# A minibinder against dihydrolipoamide dehydrogenase

The target was a dihydrolipoamide dehydrogenase sequence from Arcobacteraceae, possibly a single domain, and the binder had 81 residues.

Target sequence: MKKFDLIIIGGGRASNLAIKAGKKGLKVALIEKSKLGGTCPNRGCVPSKLLIGYAHTARAVKESSRHYIKSQINEIDVQQIFDHTNNYVSKIDPGYESRFNDNVEILRGTGSFLSNNVILVNNKEITAPKIVIATGTKPF

Starting design: MLTREERRAAAEAALDRFFEQLEELKNNHRDLFVEAEVYFDDDDGVIIELDFSSGDDDDEEVFEEIFDALLEFIMATRELR

A model of the two together, with the target as the first chain:
Amino acid sequence: MKKFDLIIIGGGRASNLAIKAGKKGLKVALIEKSKLGGTCPNRGCVPSKLLIGYAHTARAVKESSRHYIKSQINEIDVQQIFDHTNNYVSKIDPGYESRFNDNVEILRGTGSFLSNNVILVNNKEITAPKIVIATGTKPF
Amino acid sequence: MLTREERRAAAEAALDRFFEQLEELKNNHRDLFVEAEVYFDDDDGVIIELDFSSGDDDDEEVFEEIFDALLEFIMATRELR
Repeated sequence: MKKFDLIIIGGGRASNLAIKAGKKGLKVALIEKSKLGGTCPNRGCVPSKLLIGYAHTARAVKESSRHYIKSQINEIDVQQIFDHTNNYVSKIDPGYESRFNDNVEILRGTGSFLSNNVILVNNKEITAPKIVIATGTKPF
Repeated sequence: MLTREERRAAAEAALDRFFEQLEELKNNHRDLFVEAEVYFDDDDGVIIELDFSSGDDDDEEVFEEIFDALLEFIMATRELR
């Protein structure tokens, strides 16, 4: 059974607690089954902002003649826009991961309590004197 | 060396400080919902449940302060295990 100073269940916003604790020298287990970093950078608002940017560019071309600039849209590569947006989102999670030092172990999976101080995750039993449950109540 | 009773009292004092900090942050951010529940076990282990909901992107600084306060509690009670 592996021992940590702190177990954090729920990556979300609580990933920042793991980063801070690791920098203070605590051995931290961070348990999260979804992407790190919480709702805003990973889940919805960043991809929407990227898609809005492409739409603004297309509108600027369509309206350019009002500013005495002749231009036209020759092609919109919809598949590459989609692929680039998805690739950008996939890089946000690794960016959070690089902020963790060697004191933080990230365990991707579901944690369940075997006792007050023992957590089972990915068939591994872990323990710590301090356990933070920060899964949040926000949808998705 | 502290006795078990002294360790528990120190941990409870540190916890009171955390709840005071949390209450101040909640008073300054009226649309913030955050509740913390803390349980001590027989071996002086601590389980902290954070229940929060906020859809406002402006809340990032508040959560940084919440996590700073929580880490202060964790560090202050580290010697109690």

The binder's second strand paired with the target's backbone through Val46, Ile48, Leu50 and Phe52, from target Pro129 to Thr137. Its second helix lay along the target helix bearing Arg13, Leu17 and Lys20, presenting hydrophobic side chains flanked by salt bridges. Every structure and outcome here was computed, and none was measured.

## Mutant 1

The combination of p.Glu60Phe, p.Leu71His, p.Arg78Asp and p.Arg81Lys scored far below the starting design. No reliable complex emerged. Glu60 and Arg78 had formed salt bridges with target Arg13 and Asp5, and Leu71 had rested on target Lys20 and Ala21, but the damage could not be apportioned.

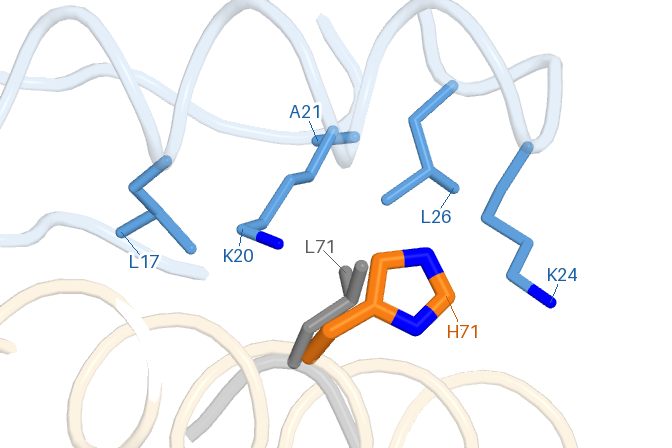
The p.Leu71His substitution, overlaid on the earlier pose near target Lys20 and Ala21, with the old side chain gray, the new orange and target residues blue. In every panel, a dashed line is a polar contact in that particular model; the text goes by what most predictions agree on, which may be fewer bonds.

## Mutant 2

With p.Leu50Tyr and p.Leu70Glu, the design fell far below the parent sequence. The leucines had touched target Ala134 and Val132, respectively, and the mutant could not be placed with confidence. Extra bulk or a partly buried charge may have disrupted this nonpolar patch.

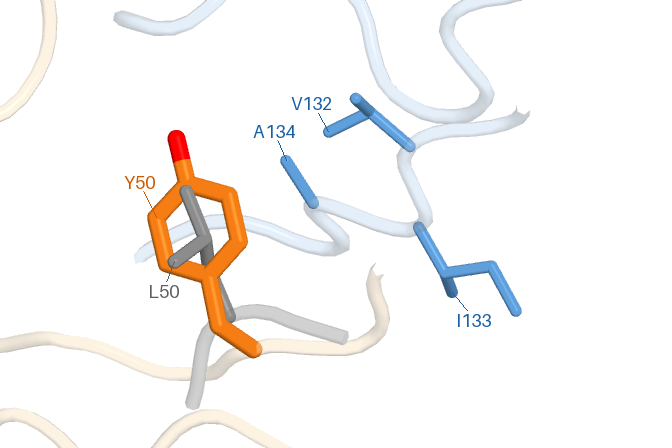
The p.Leu50Tyr substitution beside target Val132, Ile133 and Ala134.

## Mutant 3

Together, p.Glu49Asp, p.Gly55Thr, p.Phe63Val and p.Glu64Val scored about level with the parent sequence. Asp49 and Val63 still met target Ile133 and Arg13, and Thr55 reached target Phe140. Val64 gave up a hydrogen bond to target Asn16 and a salt bridge to target Lys20, suggesting that these were dispensable or compensated.

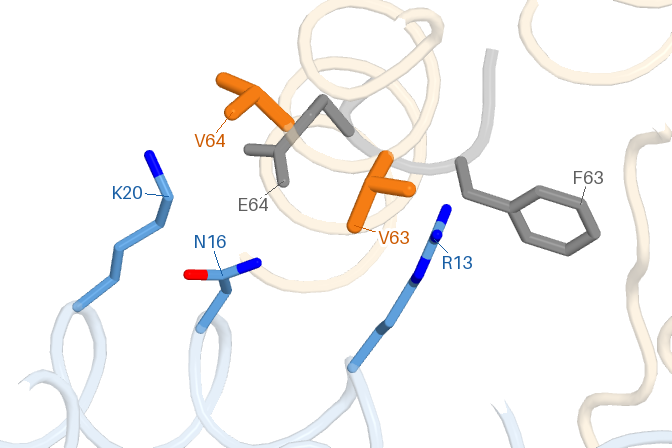
The p.Glu64Val and p.Phe63Val substitutions with target Arg13, Asn16 and Lys20.

## Mutant 4

The pair p.Gly45Asn and p.Phe63Leu scored above the parent sequence and replaced it. Gly45 had only grazed target Pro129, whereas Asn45 lay against target Asn117, and binder Asp41 gained a hydrogen bond to target Asn116. Leu63 kept the contact with target Arg13. The added polar contacts may have helped, though neither substitution was tested alone.

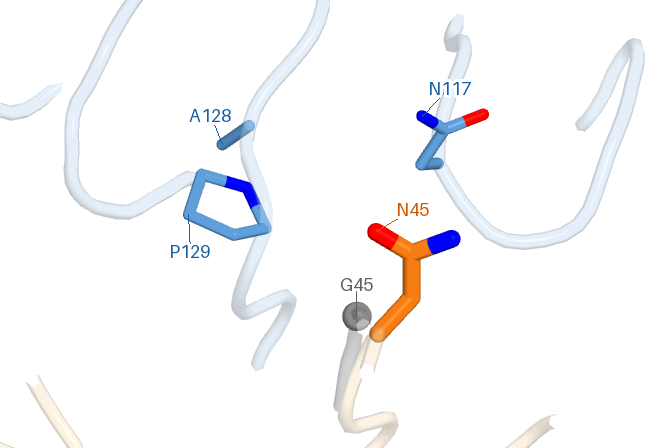
The p.Gly45Asn substitution near target Asn117, Ala128 and Pro129.

## Mutant 5

A mutant carrying p.Val46Leu, p.Asp58Tyr, p.Phe67Trp and p.Ile74Ala scored far below the new parent sequence. Leu46 kept its backbone pairing but lost the packing against target Lys130, and Ala74 no longer reached target Leu6. Tyr58 traded a salt bridge with target Arg13 for simple contact, while Trp67 kept most of the phenylalanine's neighbors. Looser packing between binder strand and helix was a plausible cause.

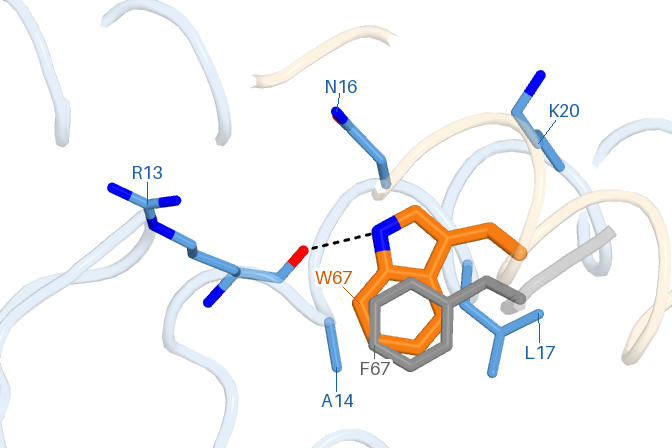
The p.Phe67Trp substitution against target Arg13, Ala14, Asn16, Leu17 and Lys20.

## Mutant 6

Introducing p.Asn45Phe, p.Ile47Gly, p.Leu63Asp and p.Met75Lys put the design far below the parent sequence. Its position on the target became uncertain. Glycine, a poor strand former, removed a side chain that had touched target Phe113, Asn116 and Ile133. Lys75 put positive charge where methionine had met target Lys24 and Leu26. Either could have contributed.

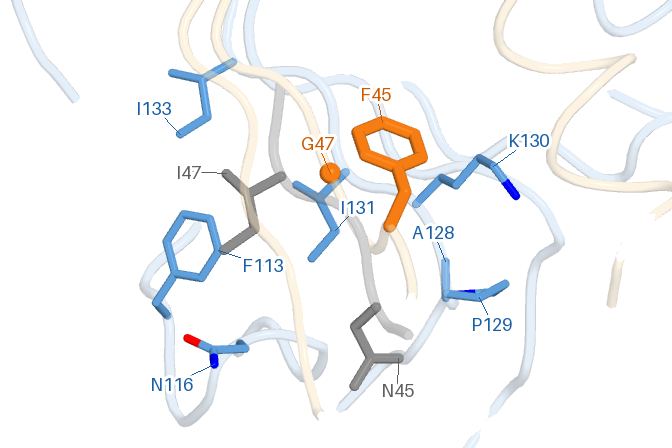
The p.Asn45Phe and p.Ile47Gly substitutions, overlaid on the earlier pose near target Phe113, Asn116, Pro129 and Ile131.

## Mutant 7

The set p.Asn45Thr, p.Ile48Tyr, p.Glu60Tyr and p.Met75Phe landed far below the parent sequence. Yet Thr45, Tyr48 and Phe75 retained their predecessors' target partners, and Tyr60 merely exchanged marginal contacts. Binder Asp41 lost its hydrogen bond to target Asn116, but the contacts did not explain so large a drop.

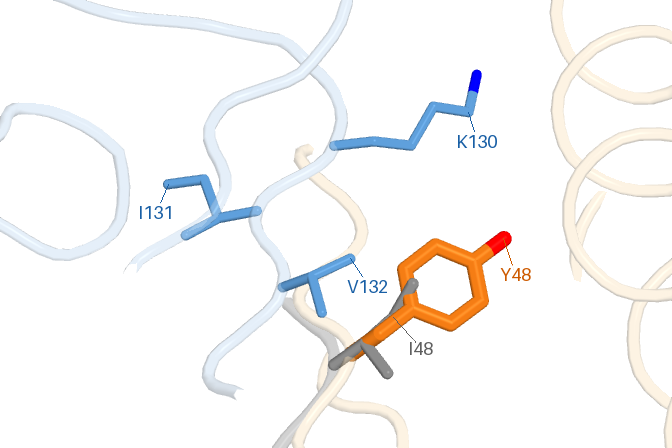
The p.Ile48Tyr substitution beside target Lys130, Ile131 and Val132.

## Mutant 8

Combining p.Phe33Tyr, p.Val46Ile, p.Asp51Thr and p.Arg78Glu gave a design that scored above the parent sequence, and all four were carried forward. Where Asp51 had only brushed target Gly136, Thr51 hydrogen-bonded to target Thr135. Ile46 preserved the backbone pairing and the packing against target Lys130. Position 78 swapped a salt bridge with target Asp5 for one with target Lys130, although its charge now matched that of the nearby aspartate. Tyr33 stayed off the interface. The new polar bonds and strand-favoring threonine may have shared the credit.

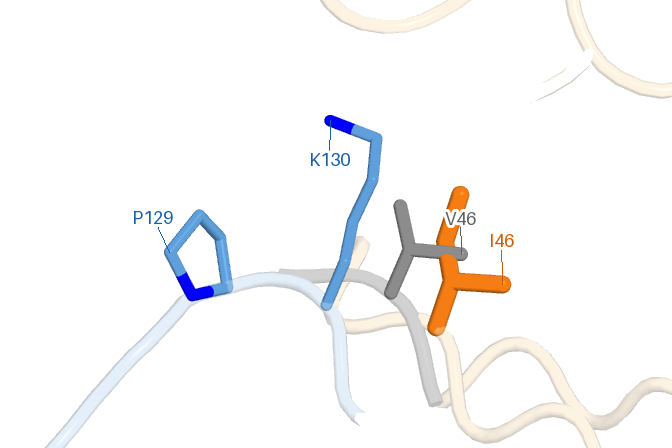
The p.Val46Ile substitution next to target Pro129 and Lys130.

## Mutant 9

With p.Ile46Leu and p.Leu50Glu, the result was far below the updated parent sequence. No dependable binding arrangement was predicted. Both positions had paired with the target's backbone, Leu50 at target Ile133 and Thr135. Leucine at 46 had left the pairing intact in mutant 5, making the charge at 50 the likelier culprit.

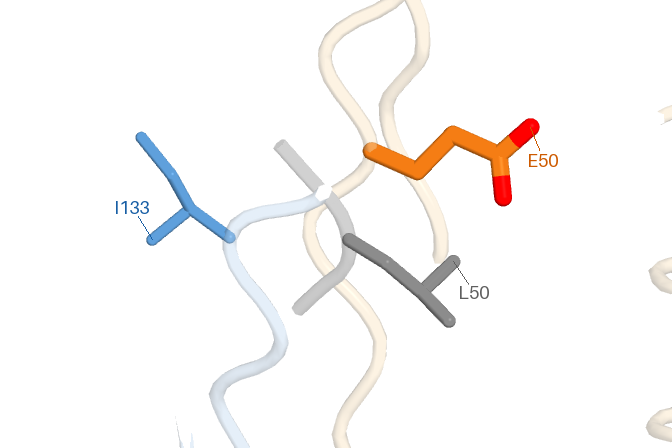
The p.Leu50Glu substitution, overlaid on the earlier pose beside target Ile133.

## Mutant 10

The substitutions p.Ile46Leu, p.Ser54Leu, p.Asp58Ser and p.Met75Gln scored below the parent sequence. Leu46 kept the isoleucine's contacts, and positions 54 and 58 made little or no contact. Gln75 still touched target Lys24, but both it and binder Glu78 lost target Leu26. Uncovering that nonpolar residue may have been costly.

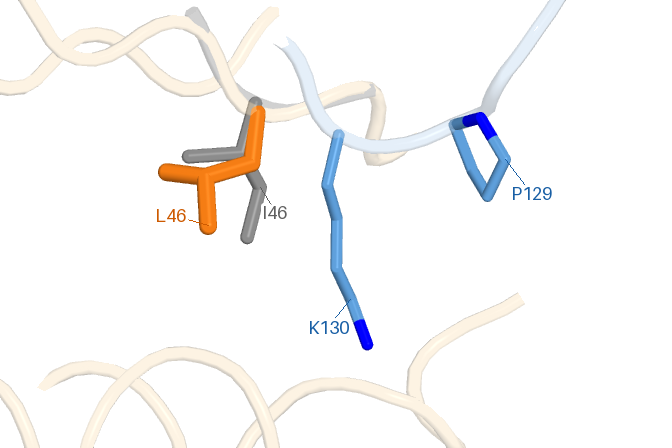
The p.Ile46Leu substitution next to target Pro129 and Lys130.

## Mutant 11

A design with p.Tyr39Glu, p.Asp44Glu, p.Leu63Tyr and p.Glu64Ser roughly matched the parent sequence. Positions 39 and 44 were peripheral, and Tyr63 leaned on target Arg13 as leucine had. Ser64 replaced the bonds to target Asn16 and Lys20 with a hydrogen bond to the lysine, again suggesting that this salt bridge was optional.

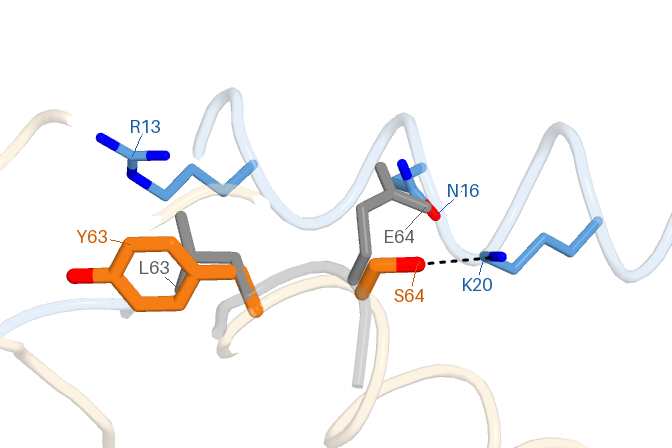
The p.Glu64Ser and p.Leu63Tyr substitutions with target Arg13, Asn16 and Lys20.

## Mutant 12

Making p.Ile47Leu and p.Phe52Met left the design about even with the parent sequence. Leu47 kept target Phe113 and exchanged target Asn116 for target Ile131 and Ile133. Met52 lost the backbone bonds to target Thr135 and Thr137, and binder Asp41 let go of target Asn116. The added hydrophobic packing may have offset these losses.

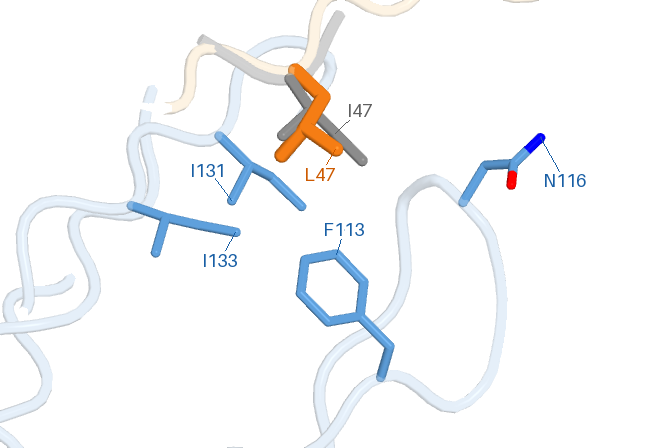
The p.Ile47Leu substitution among target Phe113, Asn116, Ile131 and Ile133.

## Mutant 13

Taken together, p.Asn45Lys, p.Ile47Phe, p.Glu64Asp and p.Glu78Phe scored below the parent sequence. Lys45 lost target Pro129, Phe47 lost target Phe113, and Asp64 held target Lys20 but not Asn16. Phe78 touched more of the target, yet could not form the salt bridge with target Lys130. Several modest losses may have added up.

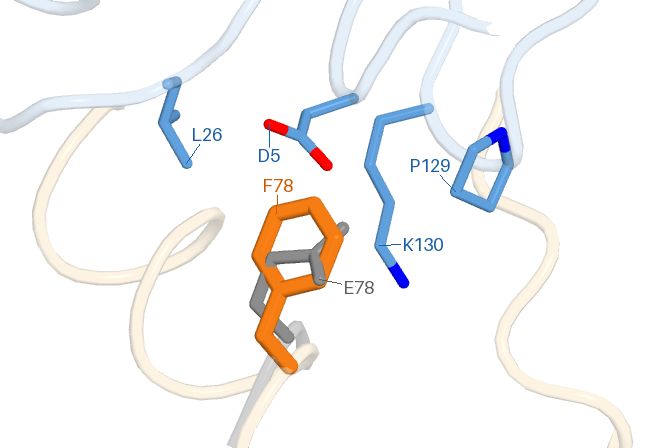
The p.Glu78Phe substitution near target Asp5, Leu26, Pro129 and Lys130.

## Mutant 14

The mutant bearing p.Phe19Lys, p.Tyr39Ile, p.Glu49Ile and p.Asp57Pro scored much the same as the parent sequence. Ile49 rested on target Ile133 just as glutamate had, suggesting that charge mattered little there. The other positions had made at most glancing contact and now made no steady contact.

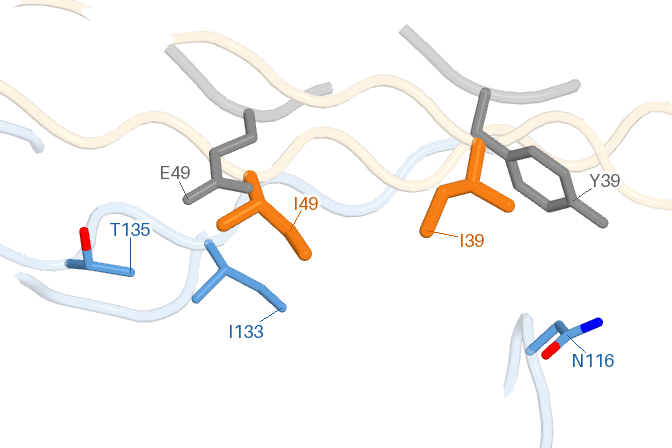
The p.Glu49Ile and p.Tyr39Ile substitutions with target Asn116, Ile133 and Thr135.

## Mutant 15

With p.Ile47Val, p.Glu49Asp, p.Leu70Glu and p.Arg81Gln, the design came in far below the parent sequence. It had no trustworthy placement. Asp49 had been tolerated in mutant 3, whereas Glu70 had accompanied the same collapse in mutant 2. Suspicion therefore fell on putting charge where Leu70 met target Leu17 and Val132.

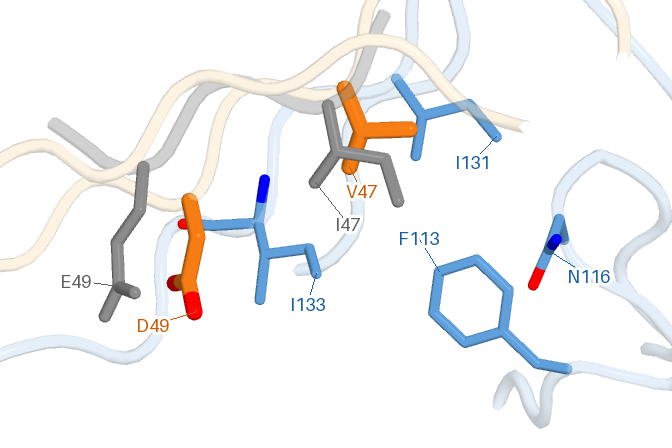
The p.Ile47Val and p.Glu49Asp substitutions, overlaid on the earlier pose near target Phe113, Asn116, Ile131 and Ile133.

## Mutant 16

The pair p.Ile46Asn and p.Ile74Val scored below the parent sequence. Asn46 kept the backbone pairing and added a hydrogen bond to target Lys130. Val74, like Ala74 in mutant 5, fell short of target Leu6, suggesting that isoleucine's reach mattered.

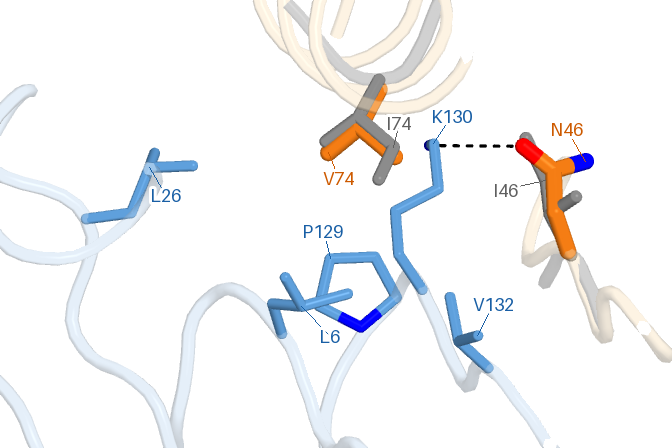
The p.Ile46Asn and p.Ile74Val substitutions near target Leu6, Leu26, Pro129, Lys130 and Val132.

## The best design and the target's preferences

Mutant 8 was the best overall, scoring above the start with a confidently predicted interface. It carried p.Phe33Tyr, p.Gly45Asn, p.Val46Ile, p.Asp51Thr, p.Phe63Leu and p.Arg78Glu.

Final sequence: MLTREERRAAAEAALDRFFEQLEELKNNHRDLYVEAEVYFDDDDNIIIELTFSSGDDDDEEVLEEIFDALLEFIMATEELR

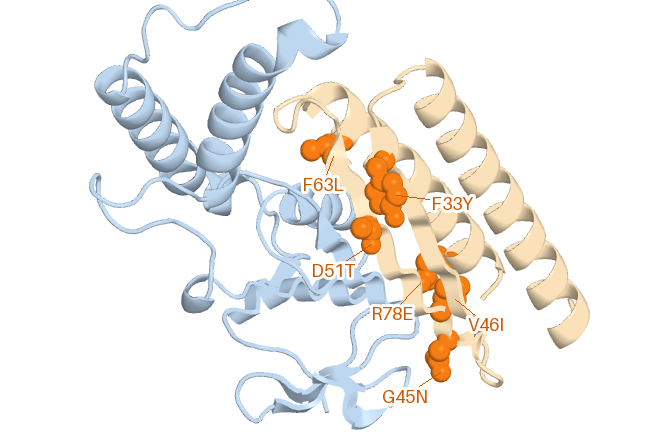
The final complex, with the target pale blue, the binder pale orange and side chains that differ from the start as orange spheres.

The predictions favored a binder strand paired along target Pro129 to Thr137, with valine or isoleucine at 46, isoleucine at 48, leucine at 50, and isoleucine or leucine at 47 against target Phe113. On the binder helix, they favored hydrophobic Phe67, Leu70, Leu71, Ile74 and Met75 covering target Leu6, Leu17, Ala21, Leu26 and Val132. Polar Asn45, Thr51 and Glu78 appeared to suit target Asn117, Thr135 and Lys130.

Binder positions 49 and 64 tolerated varied side chains, and 63 accepted several aliphatic or aromatic ones. Since substitutions always came in groups, individual effects remained inferences. The predictions argued most consistently against glutamate at 70, glutamate or tyrosine at 50, leucine at 46, shortening Ile74 and replacing Met75.